The target was a RelE/ParE family toxin from a Campylobacter toxin-antitoxin system: MVIRRTARFNLELKAVFDFIAKDSPSRAQGFISKLLDAVELLSDNPRLGRAITDDKRELIAKGYVIPYLIDKDAIKLLGIYKANEWEA

The starting binder was a nanobody of 125 residues, numbered here sequentially rather than by an antibody scheme: DVQLVESGGGLVQAGGSLRLSCAASGFTFSDYLMYWGRQAPGKGREWVSGIDDDSSDIAYASSVKGRFTISRDNAKNTLYLQMNNLKPEDTALYYCAKDASPVLTSKLRPFLDYWGQGTQVTVSS

Folding the sequences together gives this model.
């Protein structure tokens, strides 16, 4: 399956990068690379994340939660937020 | 050669409106997520808004939600930002940005954004 990013996912990913990059841009780059490696597993393992609804699932990786939909031919990434910070 | 050229900035009084444009060339515009960001004097960069390839998914920073509207015209390779009810804290250099990868991909990359030189928006009180 292919992965479709959303504007929300990308903006939130950039926020994660910027947060880490305050201390170290190289650490931020490495962290994001590892996080995206985990997200890429959904391409071959669409049900890897835990089910939330019939169509909506969540992948938990590196302390972040990535909600996604399984649509016929694509994994649609809906966002990314820090685990245990789900309301803000 | 990827080029992003912003325009439409200027001086405006609080409560006023401006419409920014970003002319894009050197890539297949309709395949990419596009963004507006801004940087105020003495502050770090802030992402303002993003829009997907067919305008079906749009996101805003909380500070601009309800006041700013992002849009795109894929036939003209142009990204827009309509800014209403402007406040002095909106004063910044505004730039558009392009994601490193197309919106549909089987392989994600750490993002390396390309962004333009920016257009200055100054909101007087």

The site ran from the target's N-terminal strand, through the loop at Arg5 and Thr6, onto two helices. Aspartates in the binder's CDR2 gathered around target Arg4, while binder Leu33, Tyr35 and Trp47 covered the loop and first helix. CDR3 made backbone hydrogen bonds to target Ile3 and Arg5 and reached across to Leu36 and Glu40 on the second helix. All structures and outcomes here were computed, so each verdict reflects a predicted interface rather than a measured affinity.

The first variant, Ser106→Arg, changed a CDR3 residue that had no consistent contact with the target. The predicted effect was positive. The arginine hydrogen-bonded to the backbone of target Met1, lay against Val2 and formed a salt bridge with Asp44, probably because it could span a gap that serine could not. This became the parent sequence, the best design so far and the basis for comparison.

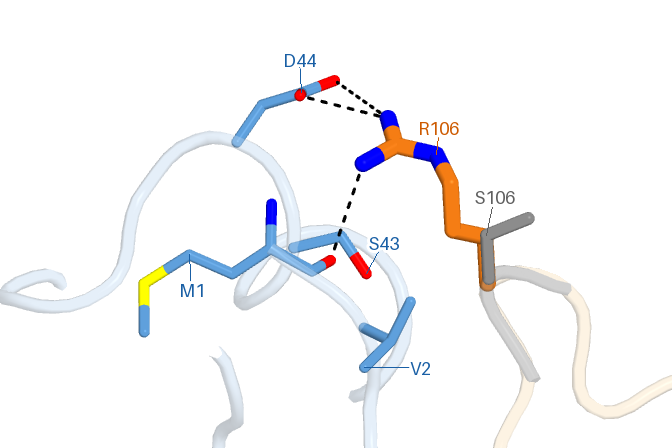
Ser106→Arg with target Met1, Val2, Ser43 and Asp44, showing the old side chain in gray, the new in orange and the target residues in blue. The close-ups each come from a single predicted structure, whose polar contacts are dashed; the text counts only contacts that most of the models share.

Gly50→Met added a side chain where CDR2 had only grazed target Ala7 and Leu11. The modelled interaction got weaker. Methionine reached both residues, plus target Asn10 and Lys14, but binder Tyr35 lost its contact with Leu11 and binder Ala59 its contact with Arg8. The added bulk seemed to displace useful neighbours.

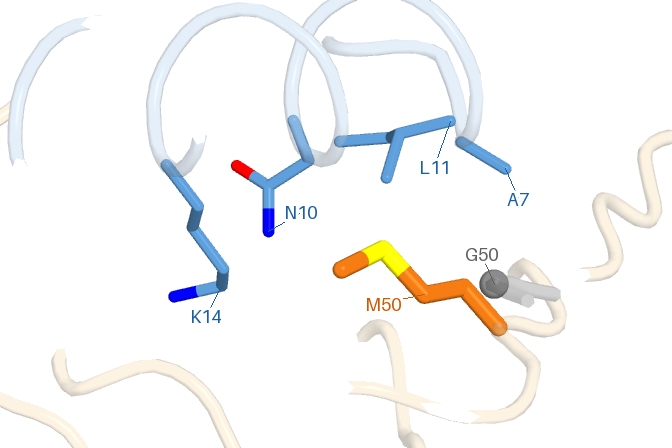
Gly50→Met with target Ala7, Asn10, Leu11 and Lys14.

Asp52→Arg + Arg106→Tyr replaced a salt-bridge partner of target Arg4 and the arginine that reached target Met1, Val2 and Asp44. The pair was predicted to impair binding severely. Binder Arg52 put a positive charge beside target Arg4, which also lost its bridges to binder Asp53 and Asp54, while Tyr106 touched only target Val2. Repulsion was a likely contributor, though the two mutations were not separated.

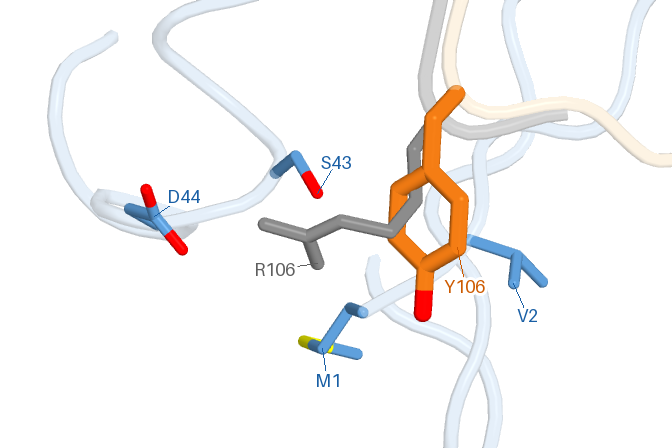
Arg106→Tyr with target Met1, Val2, Ser43 and Asp44.

In Pro102→Tyr, the original residue hydrogen-bonded through its backbone to target Arg5. The predicted effect was negative. Tyrosine kept that bond but added no contact of its own, and salt bridges from binder Asp99 to target Lys14 and from binder Arg109 to target Asp37 disappeared. Proline may have helped shape CDR3.

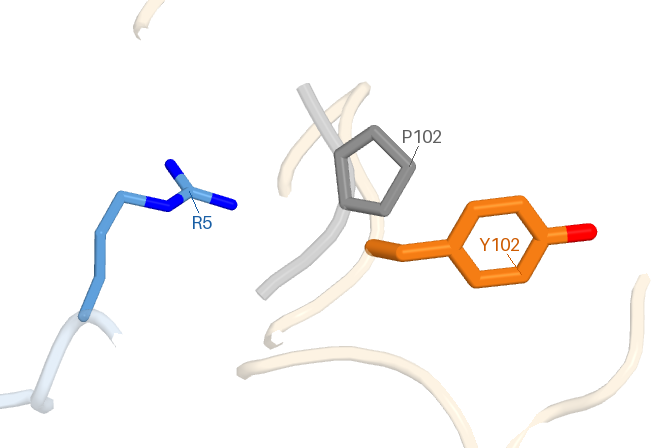
Pro102→Tyr with target Arg5.

Leu33→Met altered the CDR1 residue resting on target Arg5, Thr6 and Ala7. It was predicted to be damaging. Methionine exchanged the Arg5 contact for Asn10, while binder Val103 lost its backbone bond to target Arg5 and binder Asp54 its bridge to Arg4. Branched leucine apparently fitted this spot better than a longer, flexible chain.

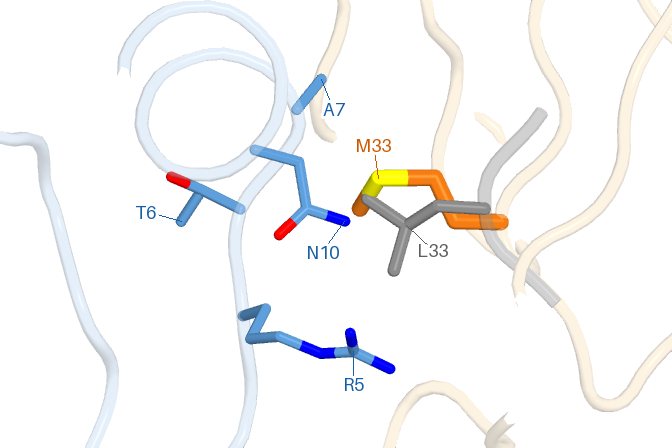
Leu33→Met with target Arg5, Thr6, Ala7 and Asn10.

Ile58→Tyr + Ala59→Lys changed adjacent CDR2 residues, the first brushing target Ala7 and the second lying against Ala7 and Arg8. The modelled interaction got stronger, and both mutations entered the parent sequence. Lys59 stretched along target Arg8 and Leu11 to form a salt bridge with Glu12, whereas Tyr58 found no lasting partner. That bridge plausibly outweighed the nearby positive charge of Arg8, although neither mutation was tested alone.

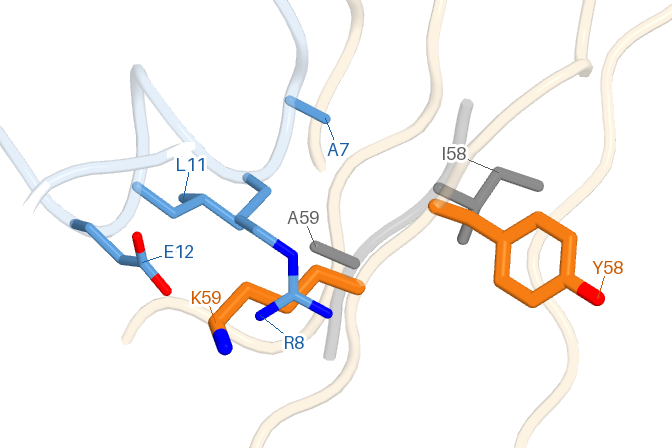
Ile58→Tyr + Ala59→Lys with target Ala7, Arg8, Leu11 and Glu12.

Lys107→His + Leu108→Asp replaced a lysine that scarcely met target Glu40 and a leucine nestled among target Ile3, Arg5, Leu36, Val39 and Glu40. The predicted effect was strongly negative. The binder could not be placed reliably, leaving no new contacts to interpret. A carboxylate would probably be costly in that largely hydrophobic patch beside a glutamate, but the histidine may also have mattered.

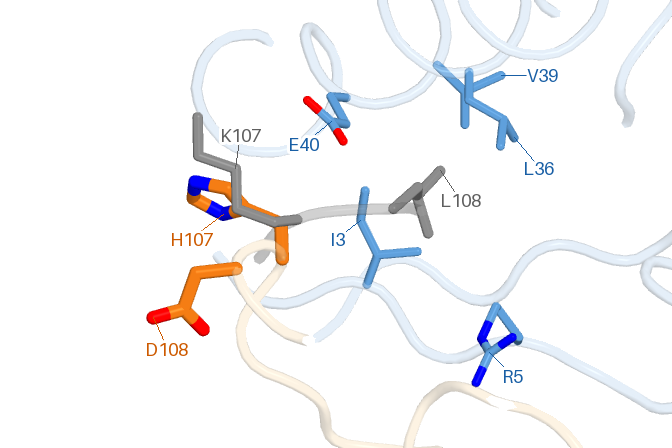
Lys107→His + Leu108→Asp overlaid on the parent pose, with target Ile3, Arg5, Leu36, Val39 and Glu40.

Next came Leu33→Tyr + Arg106→Trp. In the parent sequence, the leucine now touched target Arg5, Thr6 and Asn10, and the arginine touched target Met1 and Val2. The modelled interaction became much weaker, with no trustworthy binding geometry. Either aromatic ring might have been hard to accommodate.

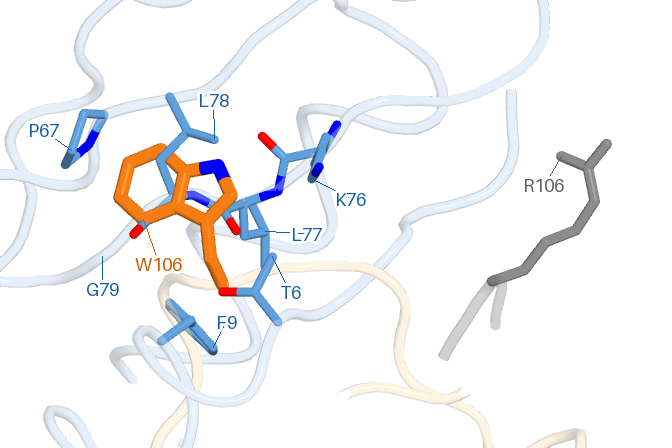
Arg106→Trp overlaid on the parent pose, with target Thr6, Phe9, Pro67, Lys76, Leu77, Leu78 and Gly79.

Tyr35→Gln + Asp99→Gln changed two hydrogen-bond partners of target Asn10. The tyrosine also leaned on target Leu11, and the aspartate paired with target Arg5. This variant was predicted to be highly damaging, and its placement was uncertain. Glutamine can hydrogen-bond, but presumably could not stand in for the ring, the charge or both.

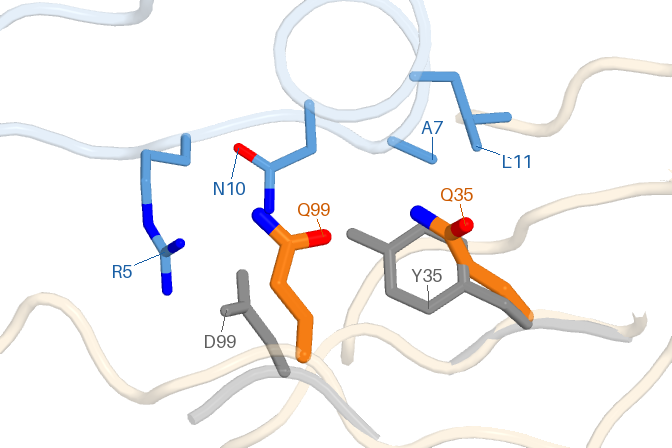
Tyr35→Gln + Asp99→Gln overlaid on the parent pose, with target Arg5, Ala7, Asn10 and Leu11.

Ile51→Phe enlarged a CDR2 residue in only glancing contact with target Ala7. It was predicted to impair binding greatly, and no dependable complex emerged. The contacts did not explain this. The position usually faces into the nanobody fold, so a ring may have distorted the base of the loop.

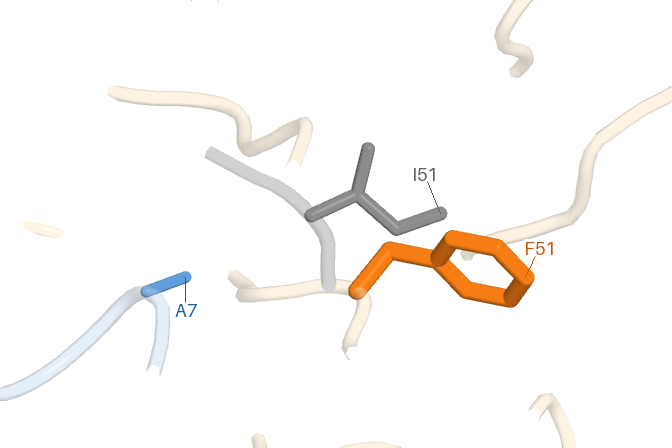
Ile51→Phe with target Ala7.

Leu33→Ser + Asp54→Trp exchanged the leucine over target Arg5, Thr6 and Asn10 and an aspartate paired with target Arg4. The predicted effect was sharply negative, with no well-defined docking. Serine would offer less packing surface and tryptophan no countercharge, and either could have contributed.

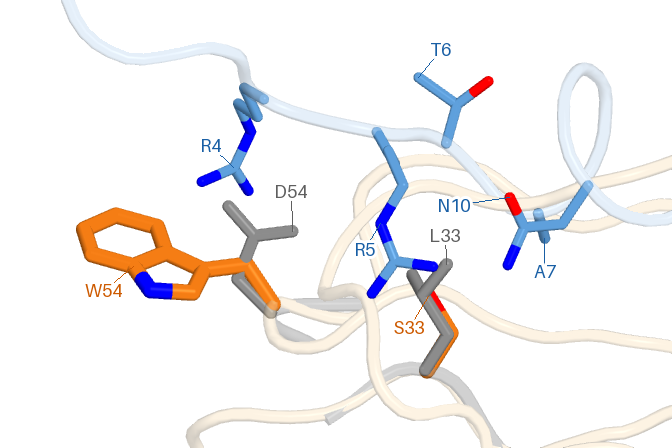
Leu33→Ser + Asp54→Trp overlaid on the parent pose, with target Arg4, Arg5, Thr6, Ala7 and Asn10.

Tyr35→Val + Arg109→Trp involved the tyrosine on target Asn10 and Leu11 and an arginine that just reached target Leu36. The modelled interaction got far weaker, and the binder's position was unresolved. Valine cannot supply tyrosine's side-chain hydrogen bond, a possible cause, although the tryptophan could not be ruled out.

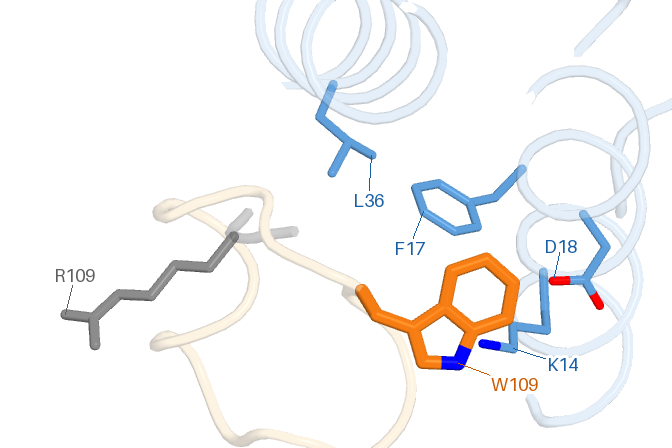
Arg109→Trp overlaid on the parent pose, with target Lys14, Phe17, Asp18 and Leu36.

Leu33→Tyr was then made alone, at the contact with target Arg5, Thr6 and Asn10. It was predicted to be very damaging and gave no reliable arrangement, so this mutation sufficed without Arg106→Trp. Taken with the methionine and serine variants, it suggested a space closely matched to leucine.

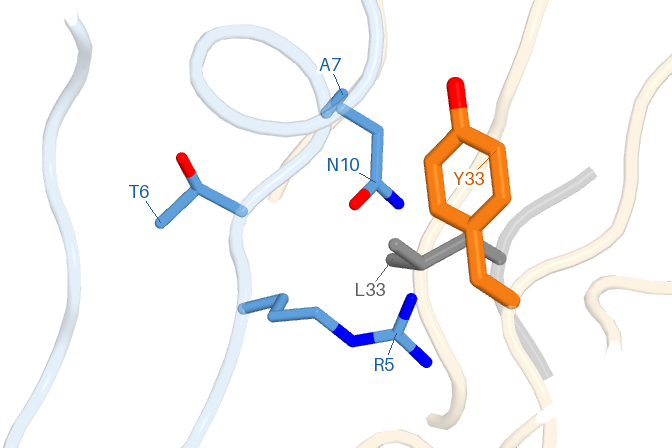
Leu33→Tyr with target Arg5, Thr6, Ala7 and Asn10.

Lys107→Pro + Arg109→Tyr replaced two basic CDR3 residues that lightly touched target Glu40 and Leu36, respectively. The combination was predicted to improve binding and was carried forward. Pro107 settled against target Arg5 and Leu36, while Tyr109 lay along target Gln29, Ile32, Ser33 and Leu36 and hydrogen-bonded to Ser33. The loop also rearranged, with binder Thr105 switching from target Ile3 to Arg5 and binder Arg106 leaving target Met1 and Val2. Closer packing on the second helix probably helped, though the credit belonged to the pair.

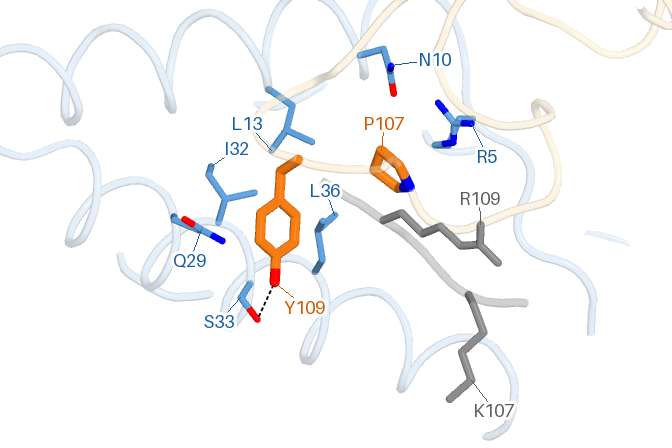
Lys107→Pro + Arg109→Tyr, with the earlier binder overlaid on the new pose, beside target Arg5, Asn10, Leu13, Gln29, Ile32, Ser33 and Leu36.

Val103→Ile added one carbon to a residue that sat against target Arg5 and shared a backbone hydrogen bond with it. The predicted effect was strongly negative. Isoleucine retained both interactions, and binder Arg106 even gained a hydrogen bond to target Ser33, so the contacts offered no explanation.

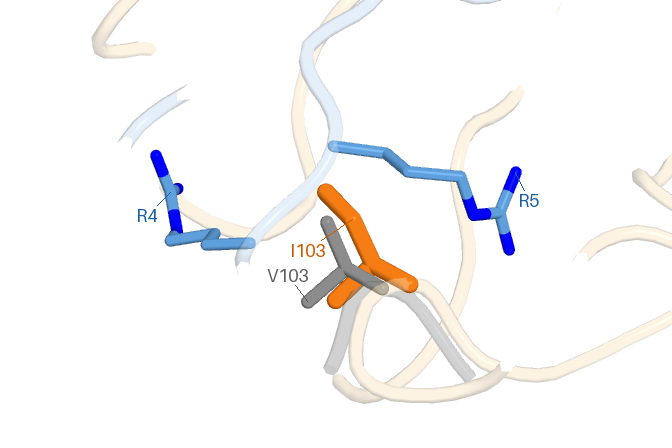
Val103→Ile with target Arg4 and Arg5.

Leu104→Asp put an acid in place of a leucine lying on target Val2 and Arg4. It was predicted to be advantageous and was kept. The aspartate only skimmed target Val2, Ile3 and Arg4, while binder Asp52 gained a salt bridge to target Lys76. Extra negative charge may have suited this basic region, but Asp104's own contacts did not account for the gain.

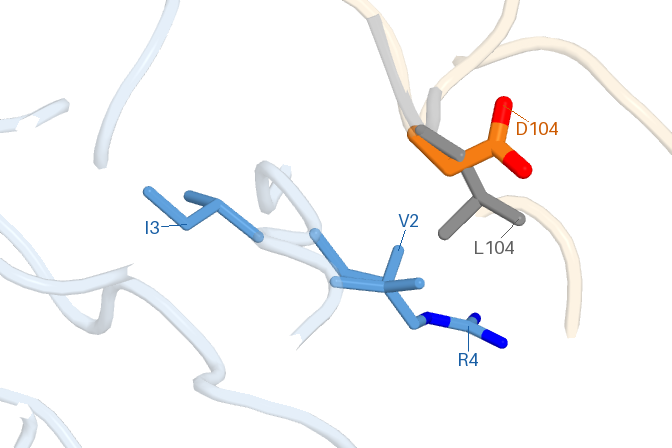
Leu104→Asp with target Val2, Ile3 and Arg4.

That variant was the best overall and was predicted to bind far better than the starting nanobody. It carried Ile58→Tyr + Ala59→Lys + Leu104→Asp + Ser106→Arg + Lys107→Pro + Arg109→Tyr: DVQLVESGGGLVQAGGSLRLSCAASGFTFSDYLMYWGRQAPGKGREWVSGIDDDSSDYKYASSVKGRFTISRDNAKNTLYLQMNNLKPEDTALYYCAKDASPVDTRPLYPFLDYWGQGTQVTVSS

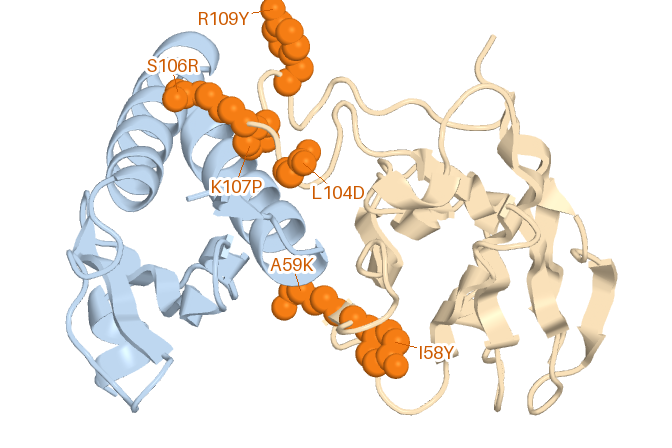
The final complex, with the target in pale blue, the binder in pale orange and side chains that differ from the start as orange spheres.

The predictions favored a binder built around target Arg5, with an acid at binder position 99 and backbone hydrogen bonds from Ser101, Pro102, Val103 and Thr105. Beside these, they favored leucine at 33 over the target's loop and tyrosine at 35 against its Asn10 and Leu11. Matching charges surrounded this core: binder Asp52, Asp53, Asp57 and Asp113 met target Lys76, Arg4, Arg8 and Lys14, respectively. Binder Lys59 met target Glu12, and binder Arg106 ended up paired with target Asp37 and Glu40. Aspartate at 104 and the Pro107 and Tyr109 pair were also preferred, although the tyrosine's contacts did not persist in the final model.

The predictions argued against extra bulk at binder positions 50, 51, 102 and 103 and against replacing Leu33, even conservatively. With less certainty, because the mutations came in pairs, they also disfavored a positive charge facing target Arg4, an acid at binder position 108 and the loss of binder Tyr35, Asp54 or Asp99. Overall, they favored leaving the closely fitted core intact and adjusting charge and packing around its edges.